Q: The target is an MBL fold metallo-hydrolase from Chloroflexota, with this sequence: MIRKIHWLGNSSFLIDTTPVIYINPWRLANPPLPADLILIGHHKHEHFSPPDIAKLSRPGTRIIATEQVAKELPSAEVLRPFQTISMGRASIKGVPATSDDGGLGFVISVNFYDIYYAGDTSSIPMMEALHPDIMILPVDGAGTMTAHAAADAVKRLRPRWAIPCKWNSASRINATLFQQEASASSEVVLMQPAT

The starting design is a 90-residue minibinder: NLRGEELLAALRRMTRDQRTQFFSGFKAAIAADPDTGATPKEQDEFYSALKRLLRAVQDGSDTAEADLRNAIRVSPRMFRKVVAFLRANQ

Structure prediction before any mutation:
């Protein structure tokens, strides 16, 4: 399962399963696959890129988004916290994210794995009700979790794998700190962005 | 034990789509059952253990027998329910 998850940089991910799932696509040059599902968790430009959504879209592509995104993209289906949608072998559950003007994380259930994509959030008490196999967590500390707070979430939830996102060459220390603190509780996977 | 071997053999004969439908159908059957005897927490723990078994079977992993034993250990009552569900839907 972990080999099917690709970090596309910043908050953007590809889950190369059936269905093919993109999360928050942004600045995609030549994406190798069209999308079956596109998940948009926030209306900020780094999470909501209409040009990248258009590159990925084919007949039958479903765009699942927050209410705020759907106001700007009428083709999107609204997903609210704790609601679930299904497509083929996948189901997507909305999870609260405590960033600015609201936001949405996702629990993606596919191939009998539960992937928690936290989105732009601080630590929230409801995380302890989740039983993810894989956690994808921001570590930038700029209105989201710090590397320390993200590692504490991993210590509580104890997923099999943990993937830090929202770091780059200038902030690699955040990924390193996250790995150092979380590795006793999970296998930390430091991905390089696929271009 | 014999029930465990029956479940494992049946899951191995299924396609990917059939395993997905089996899991979804079982969850729906439990949601409709007023007399499971299992708390929501026990049910969720069993669903996590059953998903580990299903992906082990789907991936051809050598952990499938251990994952089966773990599912039985997590909730013997939920395990009996999944075997009953299997038998009712054959």
């Amino acid at each position: 399962m972990i080999r099917k998850i690709h970090w596309l940089g910043n908050s953007s991910f590809l889950i190369d399963t059936t269905p093919v799932i993109y999360i928050n696509p942004w600045r995609l040059a030549n994406p190798p696959l069209p999308a079956d599902l596109i998940l948009i968790g926030h209306h900020k430009h780094e999470h909501f890129s209409p040009p990248d959504i258009a590159k990925l879209s084919r007949p039958g592509t479903r765009i699942i988004a927050t209410e705020q995104v759907a106001k700007e993209l009428p083709s999107a289906e609204v997903l609210r916290p704790f609601q679930t949608i299904s497509m083929g072998r996948a189901s997507i559950k909305g999870v609260p994210a405590t960033s600015d003007d609201g936001g949405l994380g996702f629990v993606i259930s596919v191939n009998f794995y539960d992937i928690y994509y936290a989105g732009d959030t601080s630590s929230i008490p409801m995380m302890e009700a989740l039983h993810p196999d894989i956690m994808i967590l921001p570590v930038d500390g700029a209105g989201t979790m710090t590397a320390h707070a993200a590692a504490d979430a991993v210590k509580r939830l104890r997923p099999r794998w943990a993937i830090p996102c929202k770091w780059n060459s200038a902030s690699r220390i955040n990924a390193t700190l996250f790995q150092q603190e979380a590795s006793a509780s999970s296998e930390v996977v430091l991905m390089q962005p696929a271009t | 034990n014999l029930r465990g071997e029956e479940l494992l053999a049946a899951l191995r004969r299924m396609t990917r789509d059939q395993r997905t439908q089996f899991f979804s159908g079982f969850k729906a059957a439990i949601a409709a059952d007023p007399d499971t005897g299992a708390t929501p927490k026990e049910q969720d723990e069993f669903y996590s253990a059953l998903k580990r078994l299903l992906r082990a079977v789907q991936d051809g992993s050598d952990t499938a027998e251990a994952d089966l034993r773990n599912a039985i250990r997590v909730s013997p009552r939920m395990f009996r329910k999944v075997v009953a569900f299997l038998r009712a839907n054959q």

Where does it sit?

A: On a patch of strands and loops. Binder helices 2 and 3 surround target Phe112 and form salt bridges with target Arg89, Asp114 and Asp133. All structures and binding effects here are computed, not measured.

Q: Binder Arg55 pairs with target Asp133, hydrogen-bonds to the Phe112 backbone and lies against Phe112 and Tyr113. Does R55E improve binding?

A: No, predicted binding is far worse. The variant has no reliable placement, plausibly because glutamate cannot donate that hydrogen bond and would repel Asp133.

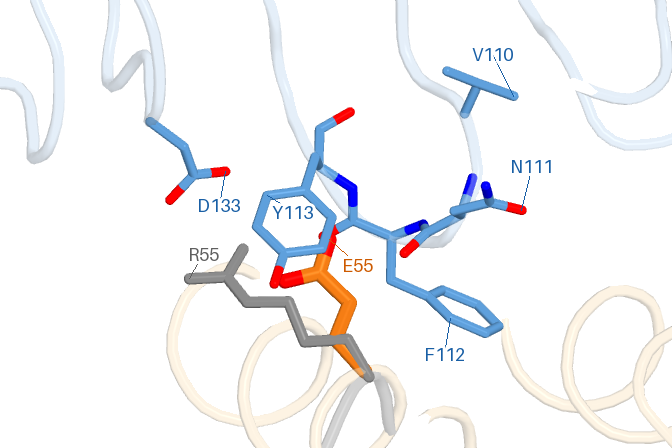
R55E overlaid on the earlier pose, with the old side chain gray, the new one orange, and target residues including Phe112, Tyr113 and Asp133 blue. The close-ups each come from a single predicted structure, whose polar contacts are dashed; the description keeps to bonds found in a majority of the models.

Q: Binder Ser48 grazes target His131. How does S48V look?

A: Promising: modelled binding improves, making this the running best. Valine rests against His131, probably giving the ring more nonpolar surface to meet.

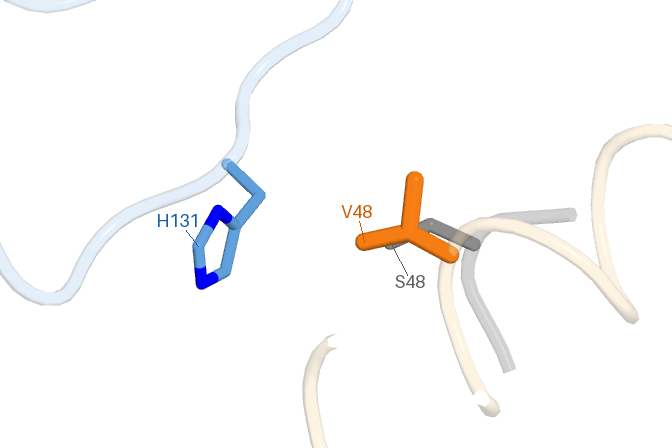
S48V beside target His131.

Q: Binder Gln58 leans on target Phe112. Does Q58W make a better binder?

A: No, a far worse one is predicted. No dependable pose emerges, and the bulky indole may simply not fit.

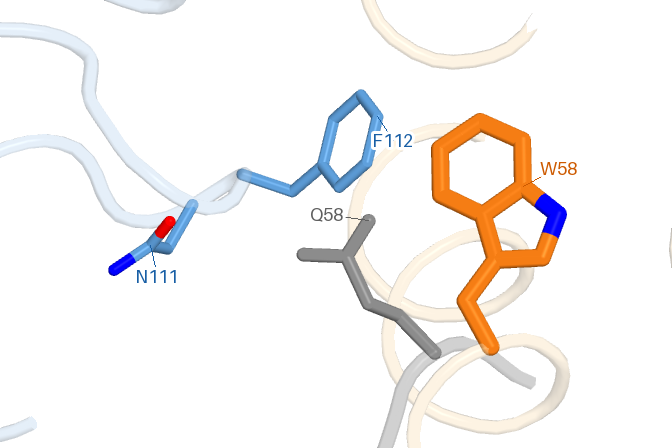
Q58W overlaid on the earlier pose, near target Asn111 and Phe112.

Q: Does Q58N, shortening that same glutamine against Phe112, help?

A: No, computed binding stays about the same, so Gln58 remains. Asparagine still reaches the ring, suggesting that a smaller amide suffices.

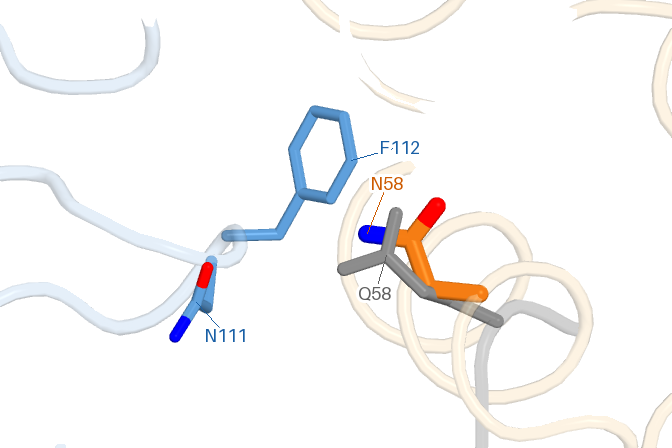
Q58N with target Asn111 and Phe112.

Q: Binder Asp59 only brushes target Tyr113. How does D59E look?

A: Promising: predicted binding improves, and D59E joins S48V. Glutamate lies against Tyr113 and hydrogen-bonds to it. Its extra methylene likely supplies the reach while preserving the charge.

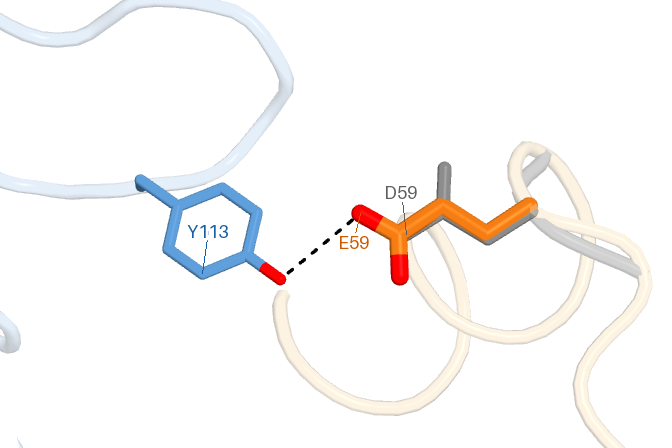
D59E beside target Tyr113.

Q: Binder Arg19, on helix 2, rests against target Phe112. Does R19Y make a better binder?

A: No, a much worse one, by prediction. Tyrosine still meets Phe112, and binder Arg52 gains a salt bridge to target Asp133, but binder Gln58 loses its Phe112 contact. These changes hardly explain so large a drop.

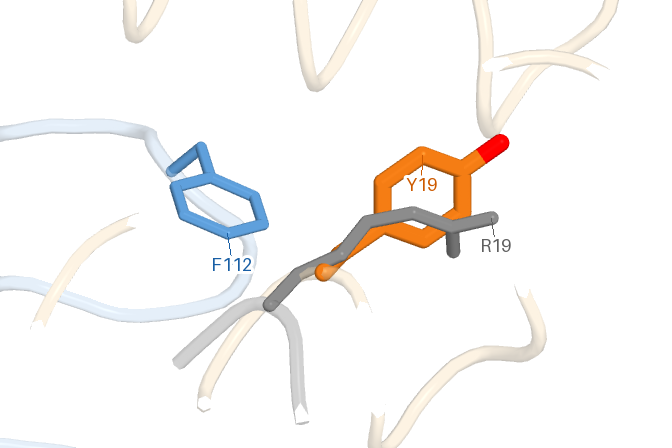
R19Y beside target Phe112.

Q: Binder Ser24 has no lasting contact with the target. Does S24R strengthen binding?

A: Yes, predicted binding goes up, and the substitution is kept. Arginine hydrogen-bonds to target Ser91 and the backbone of Gly88 and Ala90. Its long side chain, tipped with hydrogen-bond donors, apparently spans a gap that serine cannot.

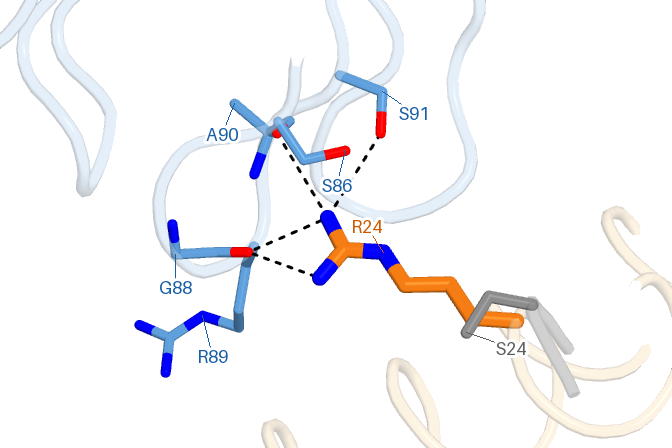
S24R near target Gly88, Ala90 and Ser91.

Q: Binder Arg3, on helix 1, also lacks a steady target partner. How does R3G look?

A: Unremarkable, with modelled binding essentially unchanged, so Arg3 stays. Glycine finds no partner either, as expected away from the interface.

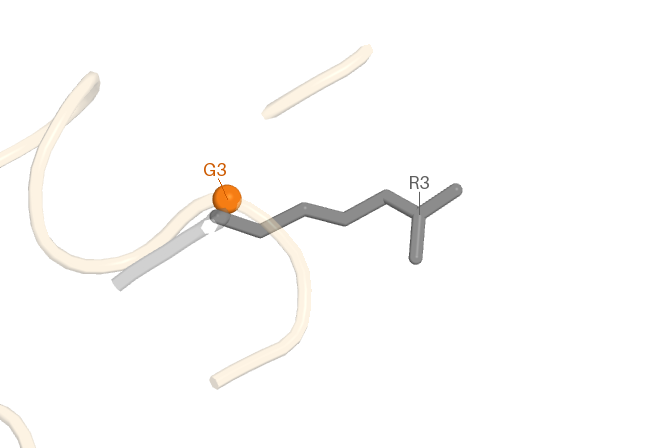
R3G, with no target residue close enough to draw.

Q: Binder Thr20 sits against target Arg89. Does T20I make a better binder?

A: No, it is predicted to be little different, and threonine stays. Isoleucine touches both Arg89 and target Phe112, so an added contact need not bring a gain.

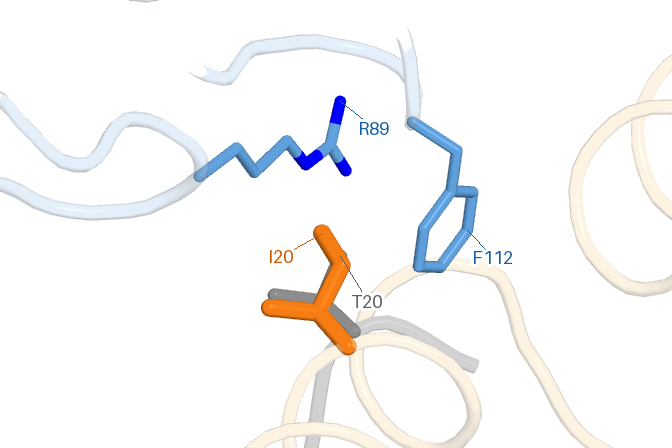
T20I with target Arg89 and Phe112.

Q: Back to binder Arg55, which engages target Phe112, Tyr113 and Asp133. Does R55F improve binding?

A: No, computed binding falls sharply. The binder's placement becomes uncertain. A ring might suit the aromatic neighbours, but it offers neither the salt bridge nor the hydrogen bond, which likely matter more.

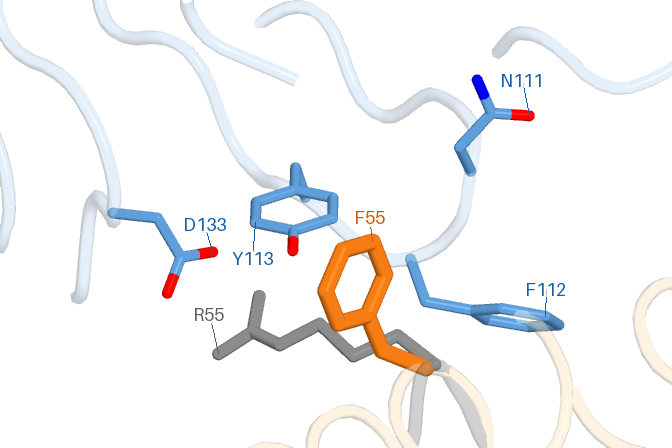
R55F overlaid on the earlier pose, near target Phe112, Tyr113 and Asp133.

Q: Binder Asp44 contacts target Ala129. How does D44Y look?

A: Unremarkable: predicted binding holds about level, and it is not carried forward. Tyrosine gives up Ala129 and merely skims target His131, so its ring seems to find little to rest on.

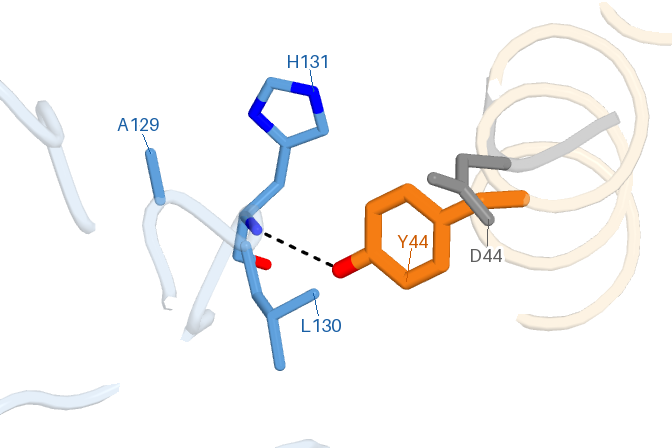
D44Y near target Ala129, Leu130 and His131.

Q: Binder Arg16 lies against target Arg89. Does R16A make a better binder?

A: Yes, it is predicted to, and it enters the running best. Alanine still touches Arg89, binder Asp17 now nestles against Arg89 besides pairing with its charge, and binder Gln58 gains a hydrogen bond to target Asn111. Removing a long, positive side chain may relieve repulsion and crowding around Arg89.

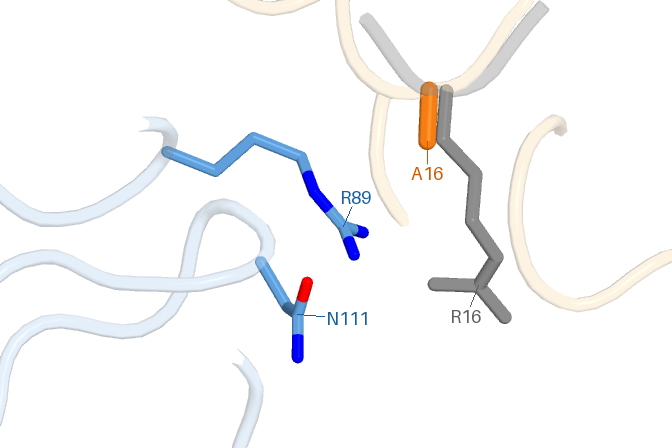
R16A with target Arg89 and Asn111.

Q: Binder Arg24 now hydrogen-bonds to target Gly88, Ala90 and Ser91. Does R24E help binding?

A: No, it is expected to bind worse. Glutamate holds no stable contact, probably because it cannot donate hydrogen bonds to backbone carbonyls.

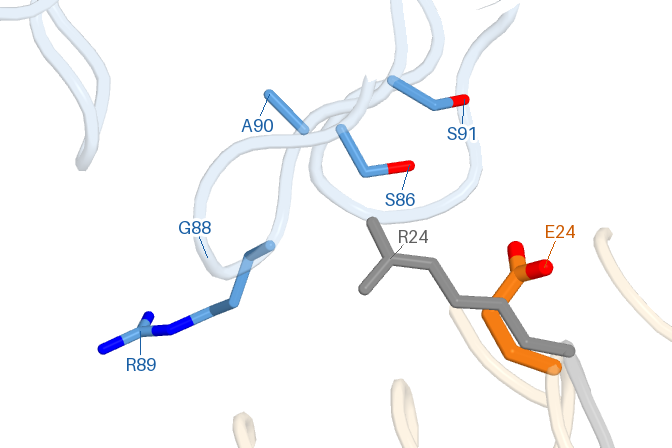
R24E near target Gly88, Ala90 and Ser91.

Q: How does R55V look, putting a small branched side chain where the binder's arginine meets target Phe112, Tyr113 and Asp133?

A: Poor; modelled binding deteriorates greatly. The pose shifts, with valine against target Asn111 and Phe112. Binder Lys51 picks up target Tyr113 and Asp133, and binder Gln58 makes a backbone hydrogen bond with target Arg89, but binder Ala16 and Asp17 lose Arg89. As with glutamate and phenylalanine, losing arginine's polar bonds seems to unseat the binder.

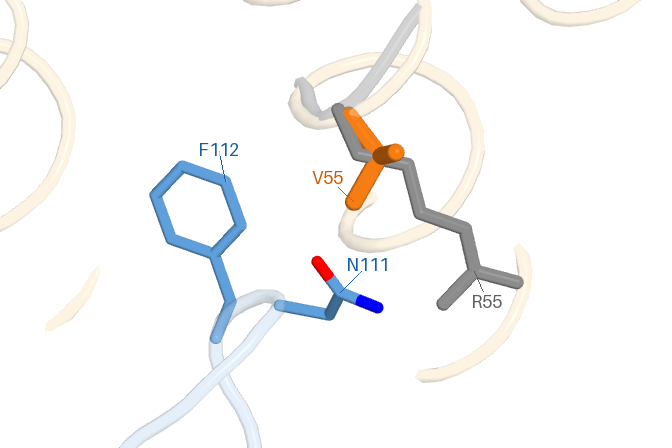
R55V near target Asn111 and Phe112, with the old binder overlaid on the new pose.

Q: Does R24Y make a better binder, replacing the arginine bonded to target Gly88, Ala90 and Ser91?

A: No, a worse one is predicted, so Arg24 stays. Tyrosine only grazes target Ser91 and Ser109, suggesting that size cannot replace arginine's hydrogen bonding.

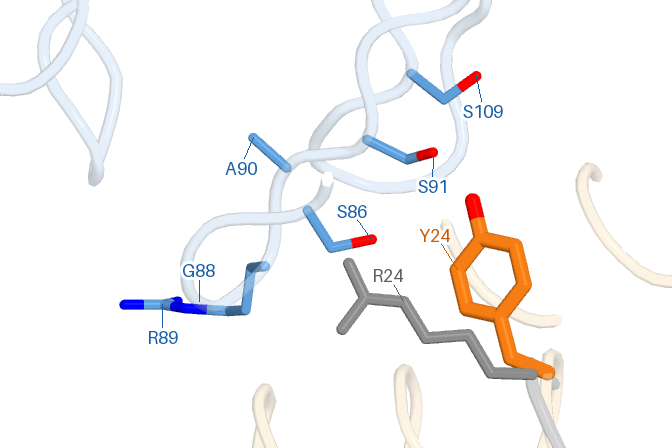
R24Y near target Gly88, Ala90, Ser91 and Ser109.

Q: Binder Phe23 presses against target Phe112. Does F23T improve binding?

A: No, computed binding stays about the same, and Phe23 is retained. Threonine scarcely reaches Phe112. Binder Lys51 gains a hydrogen bond to the target's His131 backbone and a salt bridge to Asp133, while binder Arg55 nears the like-charged target Arg160. Gains and losses may cancel.

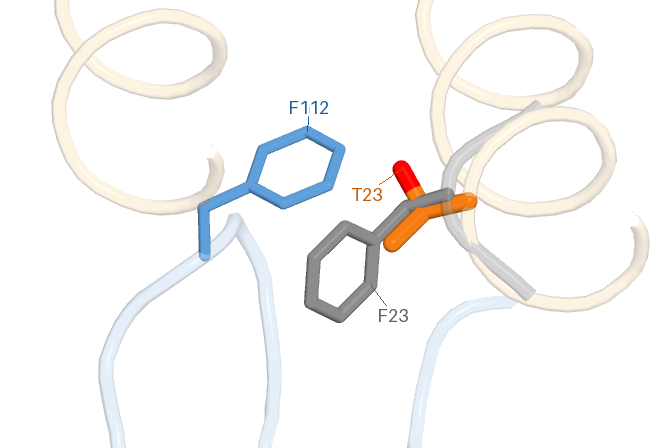
F23T beside target Phe112.

Q: Binder Asp17 rests on target Arg89 and forms a salt bridge with it. How does D17E look?

A: Unremarkable, with predicted binding about unchanged, so Asp17 stays. Glutamate loses the bridge and only brushes Arg89. The contacts do not explain why that costs so little.

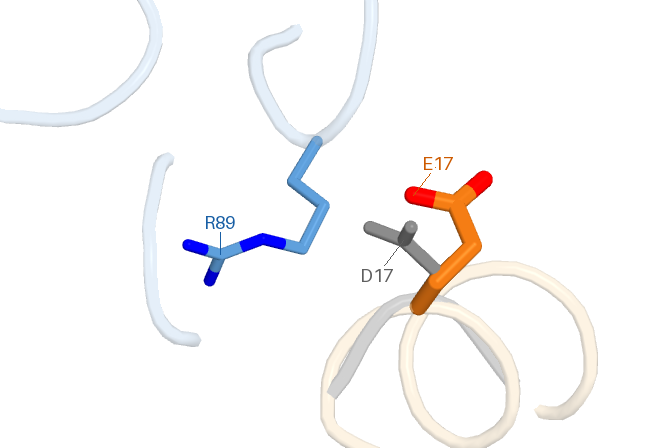
D17E beside target Arg89.

Q: Which variant is best overall?

A: R16A+S24R+S48V+D59E, with a confidently modelled interface and far better predicted binding than the start. Its sequence is: NLRGEELLAALRRMTADQRTQFFRGFKAAIAADPDTGATPKEQDEFYVALKRLLRAVQEGSDTAEADLRNAIRVSPRMFRKVVAFLRANQ

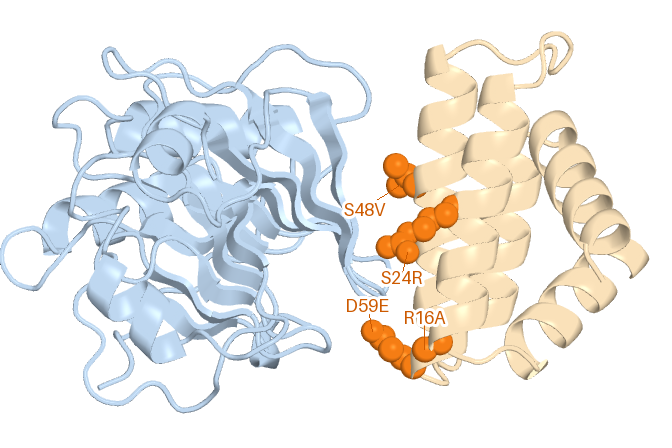
The final complex, with the target pale blue, the binder pale orange and side chains that differ from the start as orange spheres.

Q: What does this target want from a binder?

A: The predictions favor enclosing target Phe112 with binder Arg19, Phe23, Lys51, Leu54, Arg55 and Gln58, while Lys51 and Arg55 pair with target Asp114 and Asp133. Binder position 55 appears to need arginine's combination of charge, reach and hydrogen bonding.

Around that core, they favor arginine at binder position 24 for the target backbone near Gly88, valine at 48 for target His131, glutamate at 59 for target Tyr113, and a small, neutral alanine at 16 beside target Arg89. The substitutions at binder positions 3, 17, 20, 23 and 44 make little predicted difference.

On the binder, the predictions argue against replacing Arg55, swapping Arg24 for glutamate or tyrosine, and placing tyrosine at 19 or tryptophan at 58, where either amide serves.